# Editing a nanobody against ribosomal protein uL22

The target is large ribosomal subunit protein uL22 from Symbiobacterium thermophilum.

Target sequence: MEVKASARFVRIAPRKVRVVIDLVRGKSVNEALALLKFIPKRASEPVAKVIASAAANAEHNFSLNKDNLYIAKAYVDQGPTLKRYHPRQRGQAFPILKRTSHITVVVKEKEAK

Starting nanobody, numbered sequentially along the chain: QVQLVESGGGLAKPGGSLRLSCVATGTTFIIITGGWYRQAPGKDRELVAEIDILRDTKYADSVKGRFTISRDDAKNAVYLQMSDLKSEDTAVYYCNIGAVRKIRGKFRLDPYWGQGTRVTVSS

All structures and changes in binding described here are computed predictions, not experimental measurements.

## 1. L54F/F107Y

What happens when the starting binder takes L54F in CDR2 and F107Y in CDR3?

The mutant is predicted to bind more tightly and becomes the template for further edits. Phe54 keeps leucine's contacts with target Val19 and Lys41 and also reaches Leu23 and Ile39. Tyr107, like phenylalanine, rests against target Glu31 and Ala34, while binder Asp52 loses its salt bridge to Lys41. The broader hydrophobic contact may outweigh that loss, but neither edit can be credited alone.

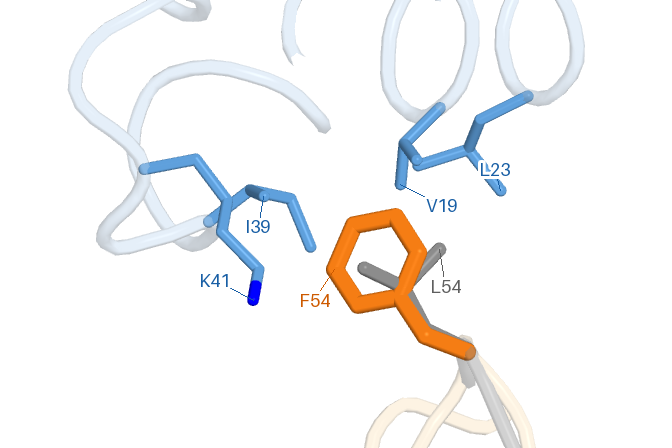
L54F, with the old side chain (gray) overlaid on the new (orange) near target Val19, Leu23, Ile39 and Lys41 (blue). Here and below, any dashes link polar atoms that lie close in one sampled model; the text goes by what most predictions agree on, which may be fewer bonds.

## 2. I53N

How does a polar side chain, introduced by I53N, fare in CDR2?

It is expected to reduce affinity sharply. The template's Ile53 lies against target Leu23, and the mutant has no reliable placement. An amide probably pays a price for shedding water beside a leucine side chain, which offers no hydrogen bond in return.

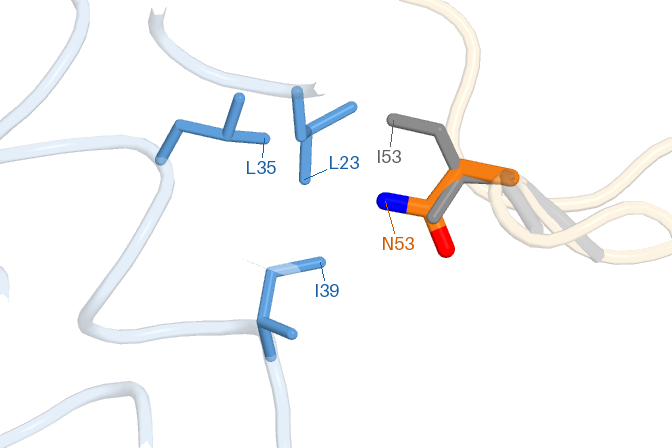
I53N overlaid on the template's pose, with target Leu23, Leu35 and Ile39.

## 3. F54P

What does F54P do at the neighboring position?

This mutant is predicted to bind far more weakly. Binder Phe54 spans target Val19, Leu23, Ile39 and Lys41. Proline's contacts are uncertain, but it likely covers less of that patch and may distort the loop by constraining its backbone.

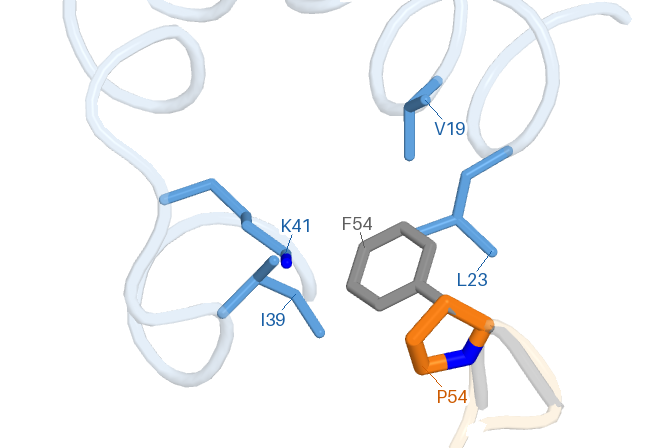
F54P overlaid on the template's pose, with target Val19, Leu23, Ile39 and Lys41.

## 4. V100W/Y107S

What if V100W/Y107S enlarges one CDR3 side chain and shrinks another?

The pair is expected to reduce affinity greatly. In the template, Val100 meets target Phe38, and Tyr107 meets Glu31 and Ala34. Tryptophan might crowd its site and serine might leave a gap, but no dependable structure emerges to support either idea.

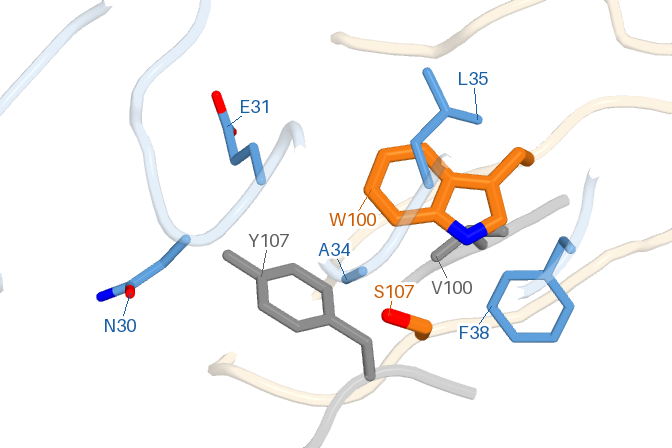
V100W/Y107S with target Glu31, Ala34, Leu35 and Phe38.

## 5. F54I/D56Y

How does CDR2 respond when F54I/D56Y removes one ring and adds another?

The binder is predicted to bind more weakly, in an uncertain orientation. The template's Asp56 only grazes target Lys41, whereas Phe54 sits across the patch around Val19 and Ile39. Isoleucine may fit that patch less well, though the tyrosine could also be responsible.

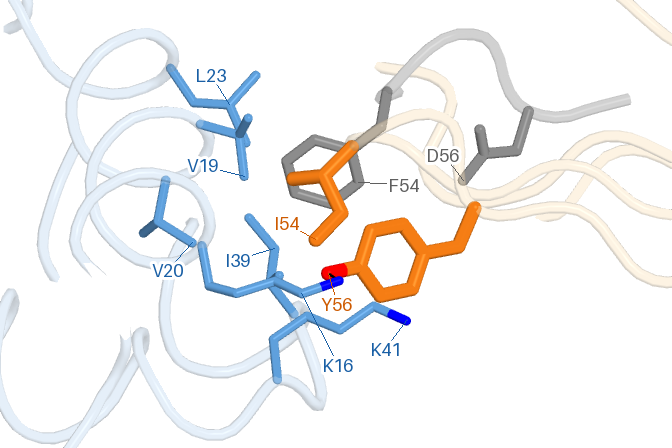
F54I/D56Y with target Val19, Leu23, Ile39 and Lys41.

## 6. I32L/F54P

What comes of pairing the CDR1 edit I32L with F54P?

Together they are expected to reduce affinity severely. Binder Ile32 lightly brushes target Leu35 and Ile39, and the mutant's contacts cannot be assigned. Replacing Phe54 with proline already causes a large predicted loss, so this result says little about Leu32.

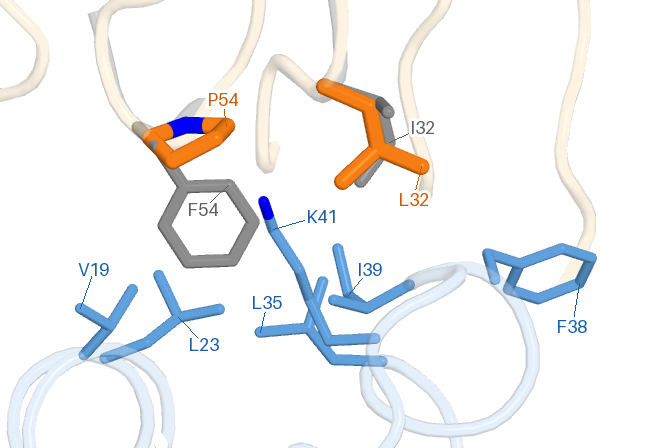
I32L/F54P overlaid on the template's pose, with target Val19, Leu23, Leu35 and Ile39.

## 7. Y107Q/L109F

Where does Y107Q/L109F leave the binder?

It is predicted to bind much more weakly, with no clear docking arrangement. Glutamine removes the ring that lies on target Glu31 and Ala34, and phenylalanine adds bulk where binder Leu109 meets target Phe38. Neighboring aromatic rings pair well only if geometry allows, and either edit could be at fault.

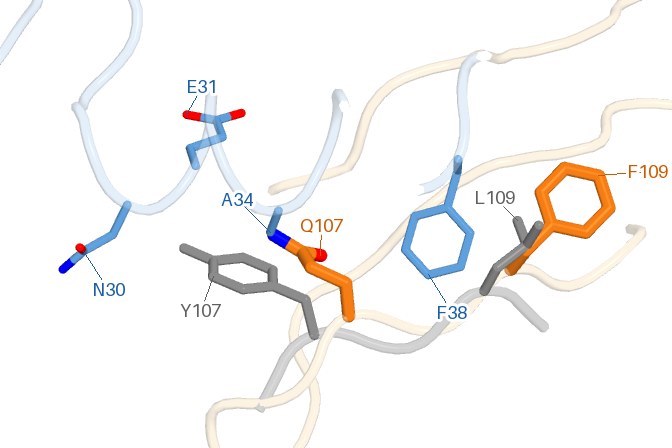
Y107Q/L109F with target Glu31, Ala34 and Phe38.

## 8. I53S

What is the effect of a small hydroxyl side chain, as in I53S?

The edit is expected to reduce affinity steeply. Ser53 cannot be placed with confidence, but it offers little to replace isoleucine's nonpolar contact with target Leu23. Together with I53N, this suggests that the position needs a hydrophobic side chain.

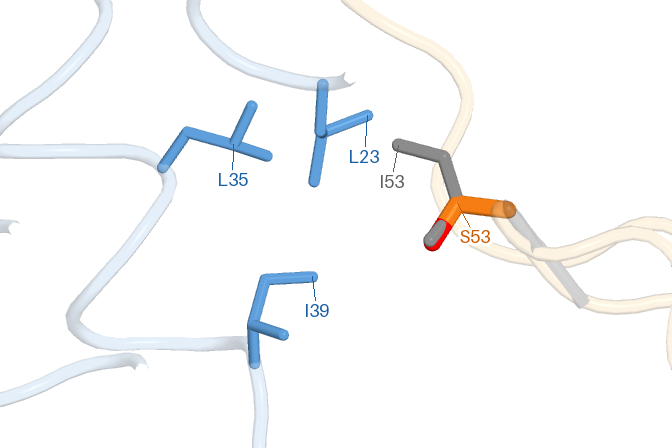
I53S overlaid on the template's pose, with target Leu23, Leu35 and Ile39.

## 9. I32V/L109V

What if I32V/L109V shortens two side chains while keeping them hydrophobic?

The mutant is predicted to bind far more weakly. Each valine has one carbon fewer, which could loosen binder position 109 from target Phe38 or position 32 from Leu35 and Ile39. The new contacts are unresolved, and the two effects cannot be separated.

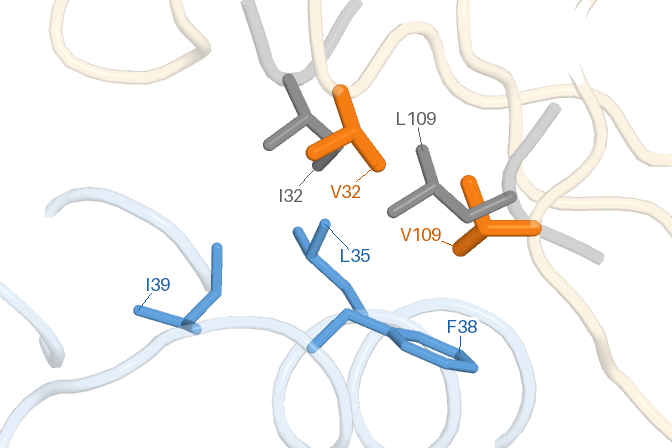
I32V/L109V with target Leu35, Phe38 and Ile39.

## 10. L109I

How does L109I, an exchange of isomers, turn out?

It is expected to reduce affinity. Binder Leu109 leans on target Phe38, while the placement of Ile109 is unclear. Size and hydrophobicity hardly change, so shape is the likely cause: isoleucine branches closer to the backbone.

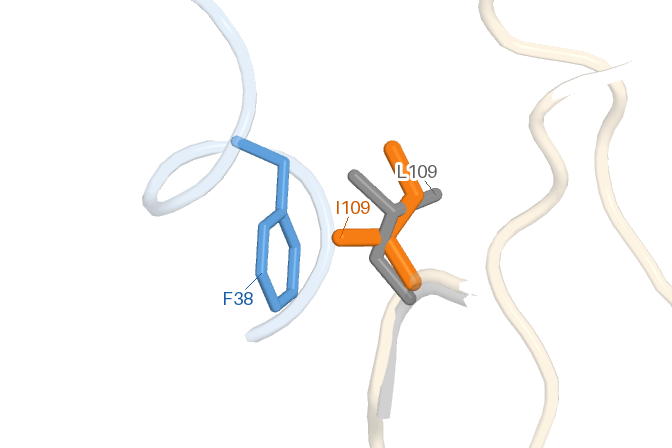
L109I with target Phe38.

## 11. I32S

What does I32S do on its own?

The serine mutant is predicted to bind much more weakly and yields no trustworthy complex. The template's Ile32 makes only glancing contact with target Leu35 and Ile39, which does not explain so large an effect. It may help hold the binder's loops in shape.

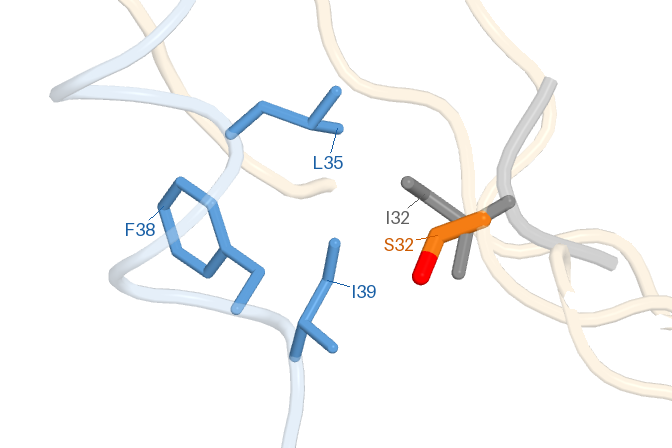
I32S with target Leu35, Phe38 and Ile39.

## 12. I53L

What follows when I53L moves a branch point in CDR2?

The edit is expected to enhance affinity greatly, and this mutant becomes the template. Where Ile53 touches target Leu23, Leu53 settles against Val19 and Ile39, and the binder shifts. Binder Ile30 now reaches Leu23. Binder Phe54 leaves target Leu23, Ile39 and Lys41, gaining contact with Lys16 and a backbone hydrogen bond to Arg15. Leucine's shape seems to permit a better seating across both CDR1 and CDR2.

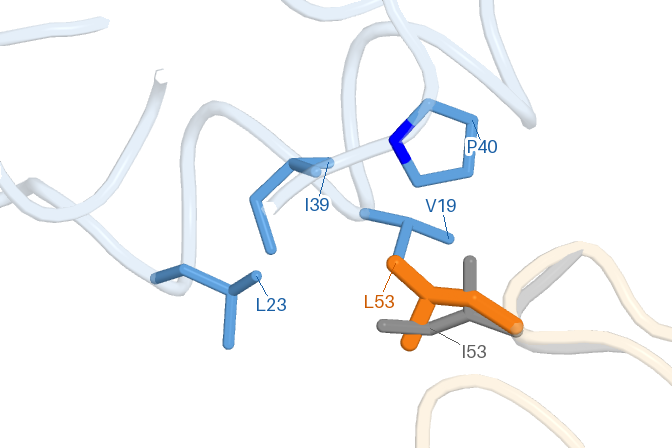
I53L with the previous binder overlaid on the new pose, near target Val19, Leu23, Ile39 and Pro40.

## 13. I30R

How does a positive charge from I30R affect the new template?

The mutant is predicted to bind far more weakly. Binder Ile30 nestles against target Leu23 and Leu35. Arginine's position is uncertain, but a long, charged side chain is probably a poor match for those leucines.

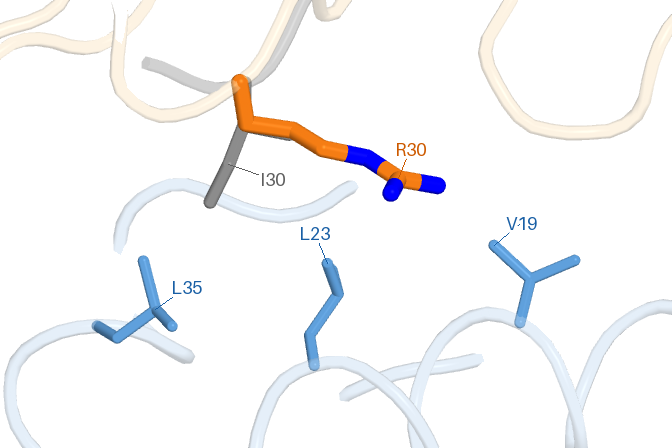
I30R overlaid on the template's pose, with target Val19, Leu23 and Leu35.

## 14. F54L

What happens if F54L now restores the starting residue?

The reversion is expected to enhance affinity and is carried into the template. Leu54 retains contact with target Lys16, Pro40 and Ala43, but gives up Val19, Val20 and the backbone hydrogen bond to Arg15. These losses do not explain the gain. Position 54 has different neighbors since the binder shifted, and leucine may fit among them with less strain.

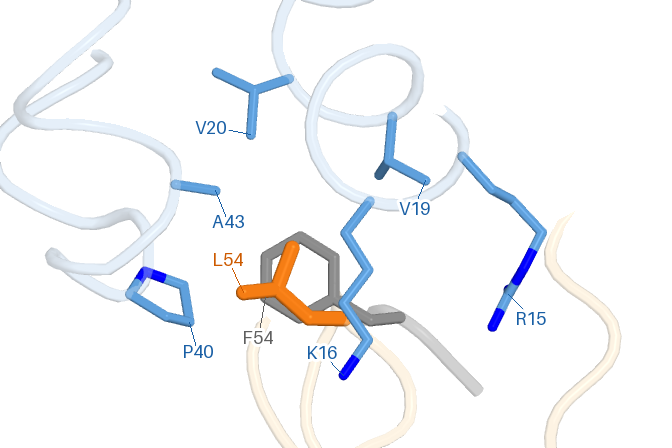
F54L with target Arg15, Lys16, Val19, Val20, Pro40 and Ala43.

## 15. D52M/L54Q

What results when D52M/L54Q removes a charge and adds an amide?

This mutant is predicted to bind much more weakly. In the template, Asp52 skims target Pro40, and Leu54 contacts Lys16, Pro40 and Ala43. The mutant docks differently, with Met52 against target Arg11 and Gln54 against Val10. Losing leucine's nonpolar fit may contribute, although neither edit is tested alone.

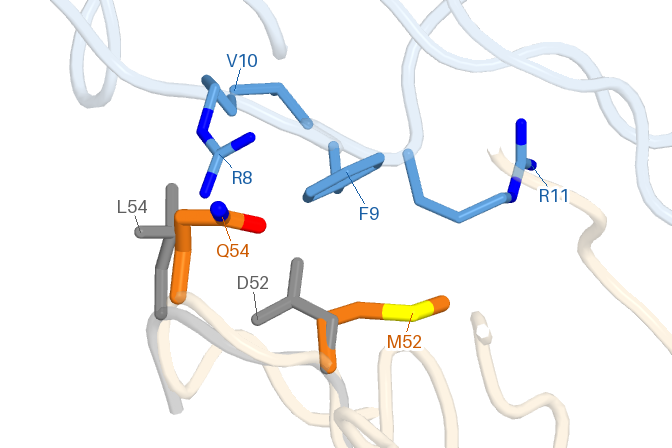
D52M/L54Q with the template overlaid on the new pose, near target Arg8, Phe9, Val10 and Arg11.

## 16. D52R

What does the charge reversal D52R do?

It is expected to reduce affinity markedly, leaving no well-defined complex. Binder Asp52's faint contact with target Pro40 cannot account for this. Arginine may be too bulky, or may be repelled by the target's nearby basic residues.

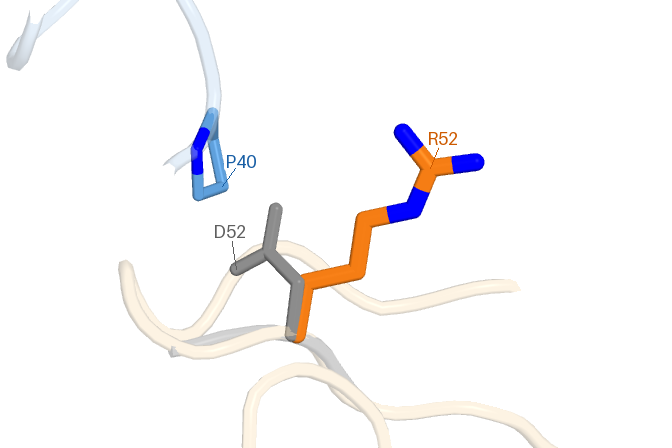
D52R overlaid on the template's pose, with target Pro40.

## What the target wants from a binder

The best design is mutant 14, which differs from the start by I53L/F107Y. It is predicted to bind far more tightly than the starting nanobody, with moderate confidence in the modelled interface.

Final sequence: QVQLVESGGGLAKPGGSLRLSCVATGTTFIIITGGWYRQAPGKDRELVAEIDLLRDTKYADSVKGRFTISRDDAKNAVYLQMSDLKSEDTAVYYCNIGAVRKIRGKYRLDPYWGQGTRVTVSS

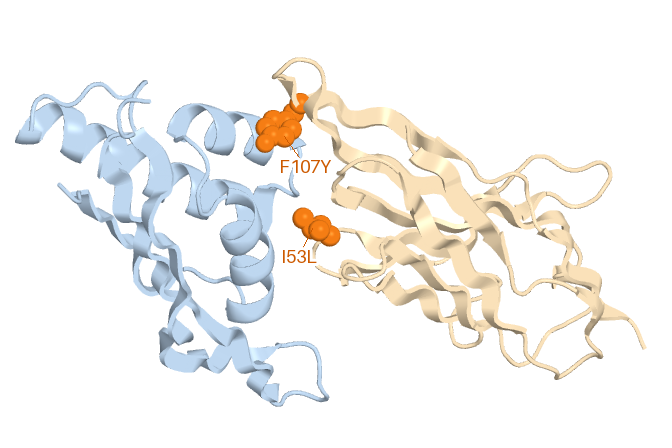
The final complex, with the target pale blue, the binder pale orange and the side chains changed by I53L/F107Y as orange spheres.

The predictions favor a hydrophobic center with closely matched shapes. Binder Ile30 covers target Leu23 and Leu35, Leu53 meets Val19 and Ile39, and Leu54 meets Lys16, Pro40 and Ala43. Leucine is preferred to isoleucine at position 53 and, with Leu53 in place, to phenylalanine at 54.

In CDR3, Val100 and Leu109 rest on target Phe38, with leucine again favored over isoleucine at 109. Tyr107 spreads over target Glu31, Ala34, Leu35 and Phe38 and hydrogen-bonds to Glu31, which suggests keeping an aromatic ring there, though its contribution is never isolated. Salt bridges join binder Asp56 to target Lys16 and binder Lys102 to target Glu31.

The predictions argue against small polar residues at binder position 53, serine at 32, arginine at 30 or 52, and proline at 54. Even Ile32 and Asp52, which make little contact with the target, are best left in place.